# Nanobody variants against YhgF

The target is protein YhgF from Bacillota: MRPERDPRDELPAPLLKKDVLQLEDLKSGMELQGTVRNVVDFGAFVDIGVKQDGLVHISKLTKRFVKHPLDIVSVGDIVTVWVDSVDKQKGRVSLTMLPPGE

The starting nanobody, numbered sequentially along its chain, is: DVQLVESGGGLVQPGGSLRLSCAYSGSTDGVVNVDWYRQAPGKERELVAGIYLLSAGIADSTNYADSVKGRFTISRDSAKNTVYLQMNSLKPEDTAVYYCNANVERGGRYYKYWGQGTQVTVSS

Structure prediction before any mutation:
């Protein structure tokens, strides 16, 4: 059975001081993997490794019509997201599940 | 509690414009997202546009259904606790009751509040 991780660890090089992303590290267009933490009528909140979850609005879950976000995602799903906007003052992050340029 | 009042609906010819307003009041500090929905006779309610409210100086995150992109614009006036839907190039298919929906975060929970709706009729 092949391990899912390299024996060197996917962990960072010896000079890396933290594994935790900070809100300040996020840039528009950045691709991240995240875990769906909450699904509400207007979208899904996704944990991308910063303190604040980011919102994927229902219109940004998929290109097709969506009645309810639970039709597309469930709590615990690992999803690919891209950062749309970051608000450091309110601690809000806007995300999309639609690939950029598409 | 948050109370919402829609206004600006009416009768308009195809190709015309209307601006809907959604004024919200009450315990408004927790409002994080405002959506416009519409429901045409015999159809299910559908999302039209949404706005995720960000700080002044940062453009709000706006979202649109494909059927209205390029024709409708959602915006807000934070000083008045009002969200607007500018509807241009209106088509008969846009005929519906339009509802605004505020989503409020409080103590890690999300609560939703609806307005009573405003009728938009696009007819020759």
């Amino acid at each position: 059975m092949r391990p899912e991780r390299d024996p060197r660890d996917e962990l960072p090089a010896p000079l890396l001081k933290k594994d935790v992303l900070q809100l300040e590290d996020l840039k528009s267009g950045m691709e991240l993997q995240g875990t769906v933490r909450n699904v509400v009528d207007f979208g899904a909140f996704v944990d991308i490794g910063v303190k604040q979850d980011g919102l994927v609005h229902i219109s940004k879950l998929t290109k097709r019509f969506v009645k309810h976000p639970l039709d597309i995602v469930s709590v615990g799903d690992i999803v690919t997201v891209w950062v749309d906007s970051v608000d450091k003052q309110k601690g809000r992050v806007s995300l999309t599940m639609l690939p950029p340029g598409e | 509690d948050v109370q919402l009042v829609e206004s600006g609906g009416g009768l308009v010819q195809p190709g015309g414009s209307l601006r809907l307003s959604c004024a919200y009041s009450g315990s408004t500090d927790g409002v994080v997202n405002v959506d416009w929905y519409r429901q045409a006779p015999g159809k299910e309610r559908e999302l039209v546009a949404g706005i995720y409210l960000l700080s002044a100086g940062i453009a709000d995150s706006t979202n649109y259904a494909d059927s209205v992109k390029g024709r409708f614009t959602i915006s807000r006036d934070s000083a008045k606790n009002t969200v607007y839907l500018q509807m241009n190039s209106l088509k008969p298919e846009d005929t519906a009751v339009y509802y605004c929906n505020a989503n409020v975060e409080r103590g890690g929970r999300y609560y939703k509040y609806w307005g009573q709706g405003t009728q938009v009729t696009v007819s020759s």

All structures and binding outcomes here are computed, and none is measured.

## 1. Y52R + I58D

Y52R + I58D lowers predicted affinity relative to the starting design, which remains the current lead. In that design, CDR2 residue Y52 lies against target L55 and R92, and binder I58 against target D87. The variant has no reliable pose. Each change brings a charge near a like charge, so either could cause repulsion.

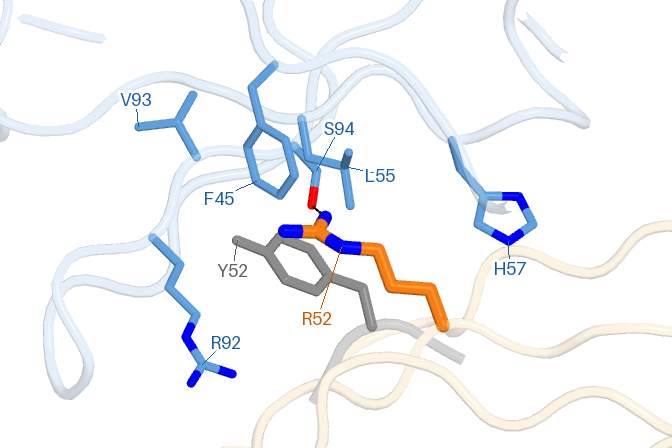
Y52R, with the old side chain gray, the new one orange, and target residues including L55, H57 and R92 blue. Throughout, dashed lines are the polar contacts of just the one model drawn; the text follows the consensus of the predictions, so the two can differ.

## 2. N33F + L54G

With N33F + L54G, predicted affinity falls sharply, and the pair is dropped. Binder N33, in CDR1, had touched target F42, while L54, in CDR2, met target D87 and R92. The variant cannot be placed with confidence. Phenylalanine may crowd F42, or glycine may leave CDR2 too flexible.

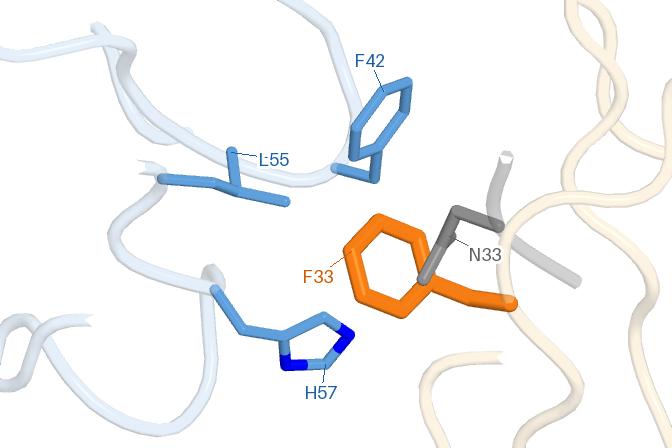
N33F beside target F42, L55 and H57.

## 3. N103Y

N103Y raises predicted affinity and becomes the current lead. The CDR3 asparagine touched target F42; tyrosine keeps that contact, reaches target D41 and hydrogen-bonds to it. A ring with a polar group plausibly suits these neighboring aromatic and acidic residues.

The pose also shifts. Binder Y52, S61 and N63 gain contacts with target F42, H57 and I58, respectively. Binder D35 and L47 let go of target H57, and binder E44 loses its salt bridge to target K67.

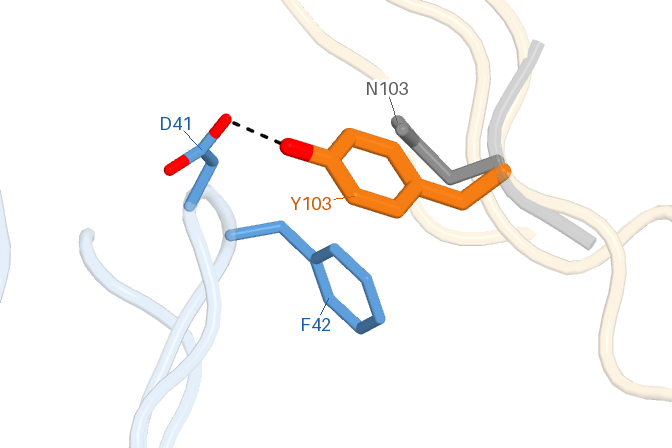
N103Y near target D41 and F42, with the old binder overlaid on the new pose.

## 4. I58V

Predicted affinity falls with I58V, so isoleucine stays. The shorter CDR2 side chain still meets target D87, but the contacts just gained by binder Y52, S61 and N63 disappear. Binder E44 regains target K67, and binder Y52 and L54 touch target R92. Isoleucine's extra bulk may help hold the lead's pose.

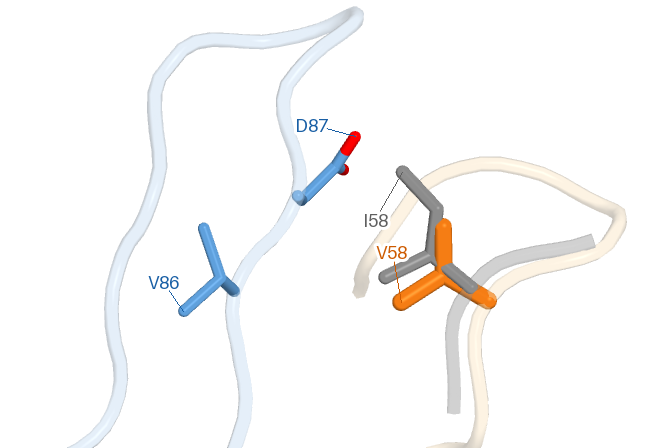
I58V near target V86 and D87, with the old binder overlaid on the new pose.

## 5. N33L + Y52V

N33L + Y52V brings a steep fall in predicted affinity and is set aside. In the current lead, binder N33 touches target F42 and Y52 spans target F42, L55 and H57. No dependable pose emerges for the variant. Valine probably cannot cover that patch, though losing the polar asparagine could also matter.

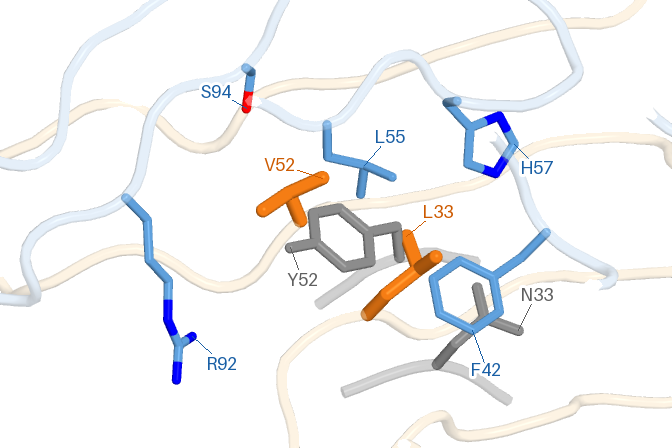
Y52V and N33L with target F42, L55, H57, R92 and S94.

## 6. R109M

R109M lowers predicted affinity and is not kept. Neither arginine nor methionine at this CDR3 position makes a persistent contact with the target, so the contacts do not explain the result.

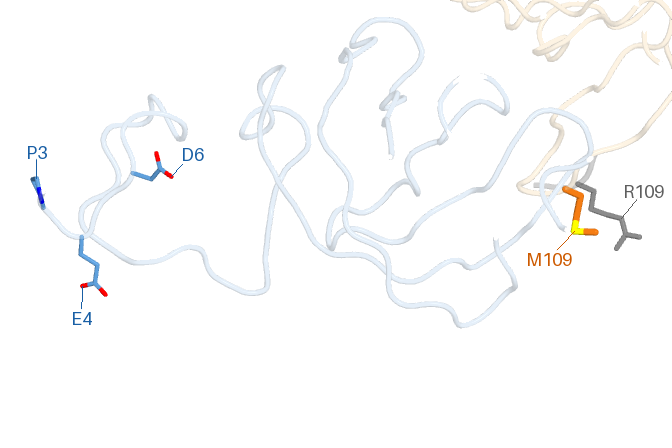
R109M with target P3, E4 and D6.

## 7. L54K + Y110I

Predicted affinity rises sharply with L54K + Y110I, and this variant becomes the current lead. In CDR2, L54 only grazed target S85, D87, K90 and S94, whereas lysine hydrogen-bonds to S94. In CDR3, position 110 trades tyrosine's contact with target F45 for isoleucine's with F42. A long polar side chain seems suited to the first site and a compact hydrophobic one to the second, but their contributions cannot be separated.

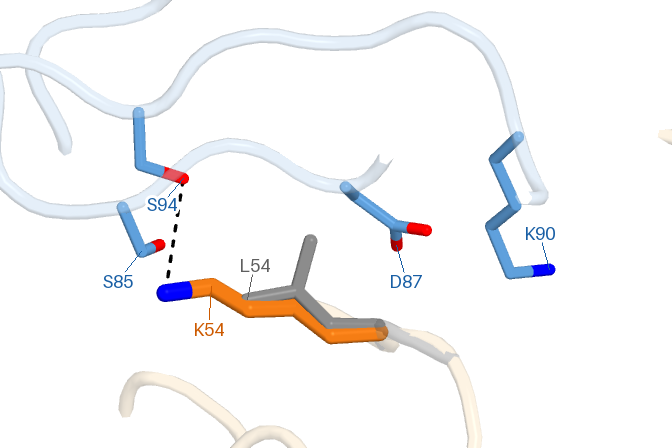
L54K among target S85, D87, K90 and S94.

## 8. L53F + Y103H

L53F + Y103H raises predicted affinity, and both changes carry into the current lead. CDR2 residue L53 only brushed target K90; F53 hydrogen-bonds to it through the backbone, so any benefit of the ring may lie in positioning the loop. Binder H103, another polar ring, preserves tyrosine's hydrogen bond to target D41 and its contacts with D41 and F42. Binder I110 also reaches target V40. Neither change can be credited alone.

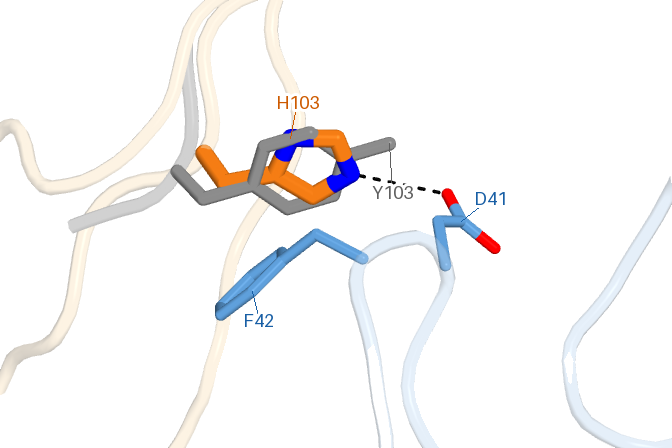
Y103H beside target D41 and F42.

## 9. N33Q + S55N

For N33Q + S55N, predicted affinity falls a long way, leaving the current lead in place. Binder N33 had rested against target F42. CDR2 residue S55 had hydrogen-bonded to target D87 through both backbone and side chain while touching Q89. The variant's pose is uncertain. Both replacements stay polar but are larger, suggesting limited room at one or both sites.

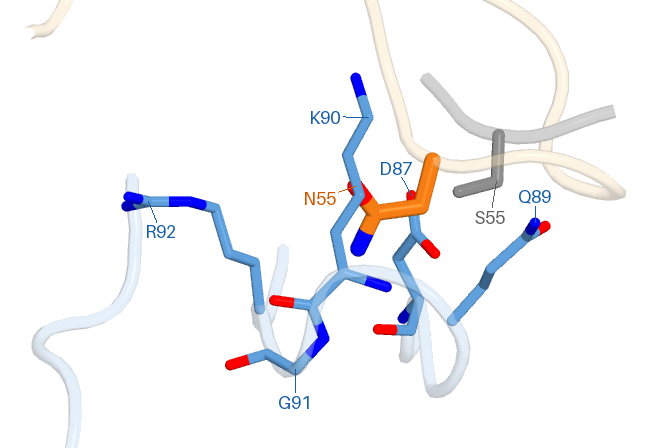
S55N near target D87, Q89 and K90, with the variant overlaid on the earlier pose.

## 10. I110D

I110D makes predicted affinity fall steeply and is discarded. The CDR3 isoleucine had nestled against target V40 and F42, and with aspartate no convincing pose is found. Burying a charge on this hydrophobic patch, close to acidic target D41, is probably costly.

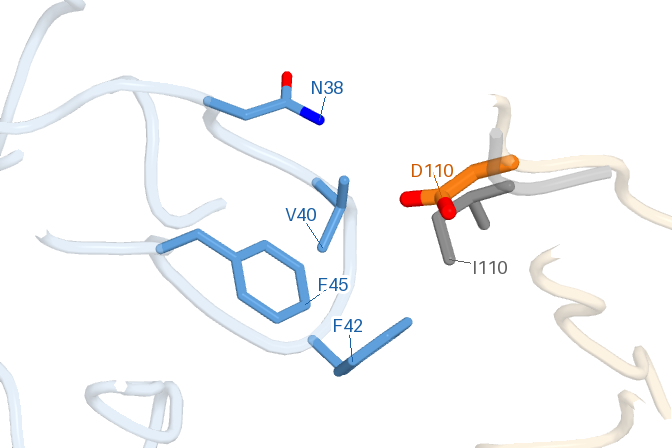
I110D near target V40, F42 and F45, with the variant overlaid on the earlier pose.

## 11. S55G + N101Y

A large fall in predicted affinity follows S55G + N101Y, and neither change is kept. Binder G55 only skims target D87, losing serine's hydrogen bonds and its contact with target Q89. In CDR3, Y101 hydrogen-bonds to target D41, which N101 hardly reached.

Binder K54 swaps its bond to target S94 for a salt bridge with D84, binder F53 loses its bond to target K90, and binder I110 leaves target V40. The new interactions apparently cannot make up for a loosened CDR2.

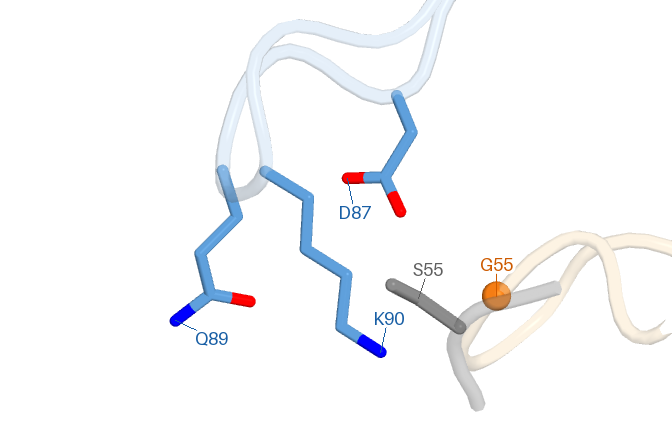
S55G beside target D87, Q89 and K90.

## 12. S55H

S55H sharply lowers predicted affinity, so serine stays. The variant has no trustworthy pose in place of the one where binder S55 bonds to target D87 and touches Q89. This single change shows that the position is sensitive in its own right. Histidine can form hydrogen bonds, but its ring is probably too bulky to match serine's geometry.

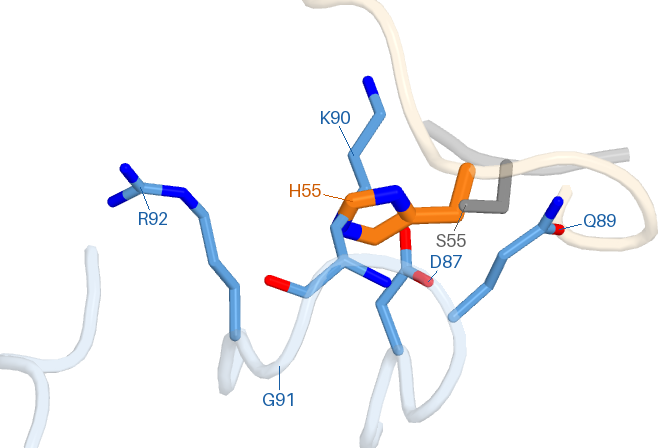
S55H near target D87, Q89 and K90, with the variant overlaid on the earlier pose.

## 13. Y52R

With Y52R alone, predicted affinity falls heavily and the current lead stands. The binder's tyrosine had covered target F42, L55 and H57, and the arginine variant cannot be positioned reliably. Replacing a broad ring with a flexible positive side chain near target R92 likely spoils the fit, and may also have contributed in variant 1.

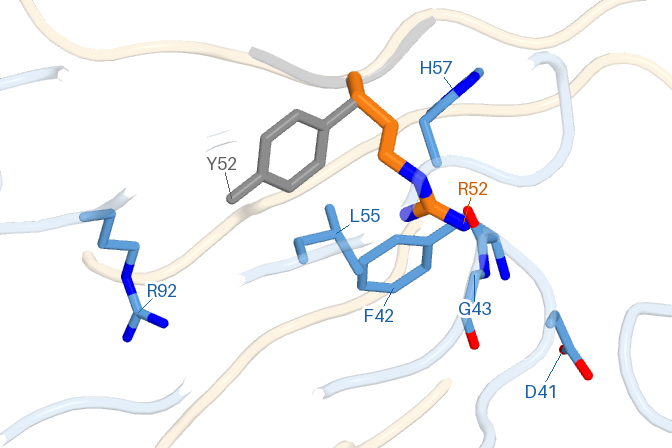
Y52R near target F42, L55, H57 and R92, with the variant overlaid on the earlier pose.

## 14. Y52F + I110F

Y52F + I110F lowers predicted affinity and is not carried forward. Binder F52 keeps tyrosine's contacts with target F42, L55 and H57 and adds R92. Binder F110 keeps target V40 and F42 and adds F45. However, binder V32 loses target F42, and binder F53 loses its backbone bond to target K90. The missing hydroxyl at 52 or the added bulk at 110 may disturb these neighbors.

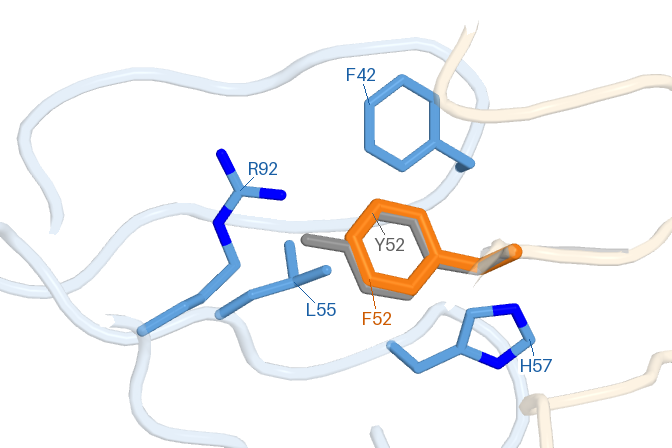
Y52F among target F42, L55, H57 and R92.

## 15. I58T + K112N

Predicted affinity falls markedly with I58T + K112N, which is dropped. Binder T58 gives up isoleucine's contact with target D87 and only grazes S85. In CDR3, neutral N112 cannot replace lysine's salt bridge with target D41. Binder F53 and S55 also lose their backbone bonds to target K90 and D87, and S55 leaves target Q89. Both ends of the interface appear weakened, though either change could dominate.

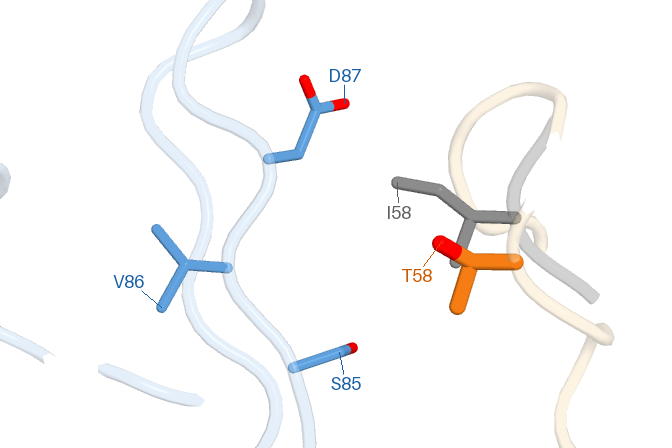
I58T beside target S85, V86 and D87.

## 16. V32L + S55H

V32L + S55H produces a large fall in predicted affinity, and the current lead is retained. CDR1 residue V32 had touched target F42, while binder S55 held target D87 and Q89. The variant's placement is unresolved. S55H alone is already damaging, so this says little about leucine at 32.

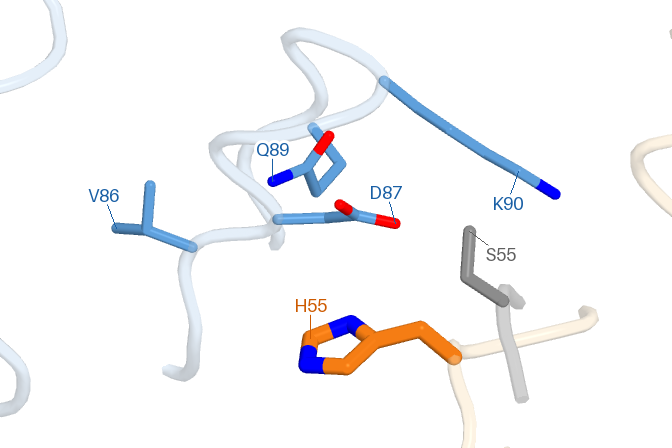
S55H with target V86, D87, Q89 and K90.

## 17. A56S + E105G

A56S + E105G sharply lowers predicted affinity and is not adopted. CDR2 residue A56 had only a glancing contact with target Q89, whereas CDR3 residue E105 formed a salt bridge with target R92. The variant yields no firm pose. Losing that charge pair is a plausible cause, but the serine's effect is not isolated.

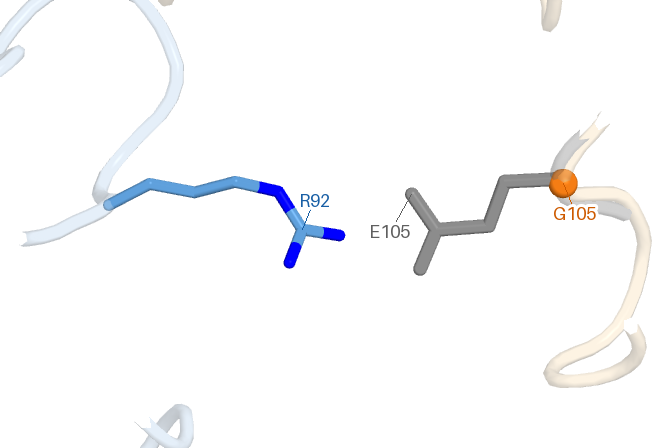
E105G near target R92, with the variant overlaid on the earlier pose.

## The final design

The best design is variant 8, which differs from the start by L53F + L54K + N103H + Y110I. Its predicted affinity is far higher, and its interface is modelled with confidence.

Its sequence is: DVQLVESGGGLVQPGGSLRLSCAYSGSTDGVVNVDWYRQAPGKERELVAGIYFKSAGIADSTNYADSVKGRFTISRDSAKNTVYLQMNSLKPEDTAVYYCNAHVERGGRIYKYWGQGTQVTVSS

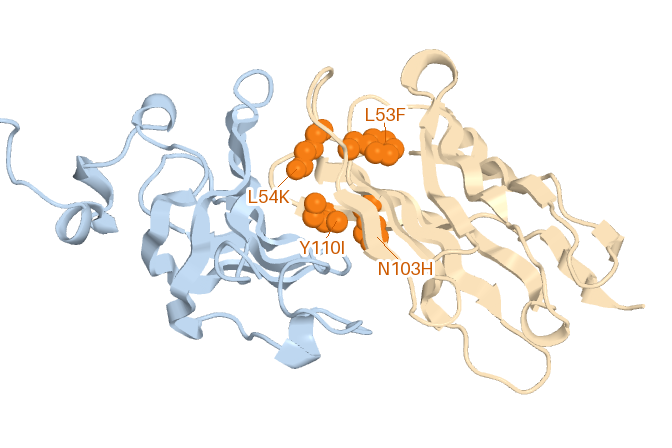
The final complex, with the target pale blue, the binder pale orange and the changed side chains as orange spheres.

## What this target wants

The predictions favor covering target F42 with binder V32, N33, Y52, H103 and I110. Position 52 does best with tyrosine, which also spans target L55 and H57. Position 110 suits a compact hydrophobic residue against target V40 and F42. At 103, a hydrogen-bonding ring, tyrosine or histidine, engages target D41 and F42 together.

Along target D87 to S94, the favored CDR2 has a small serine at 55 bonding to D87, isoleucine at 58 beside it, lysine at 54 reaching S94, and the backbone of F53 bonding to K90. The best design also pairs binder K112 with target D41 and binder E105 with target R92, although both were changed only alongside other positions.

The predictions argue against arginine at 52, aspartate at 110, bulk at 55, a shorter side chain at 58 and methionine at 109. Changes at 33 and glycine at 55 also fare poorly, but only paired changes test them. Added contacts deserve caution when they come at the expense of CDR2's hydrogen bonds.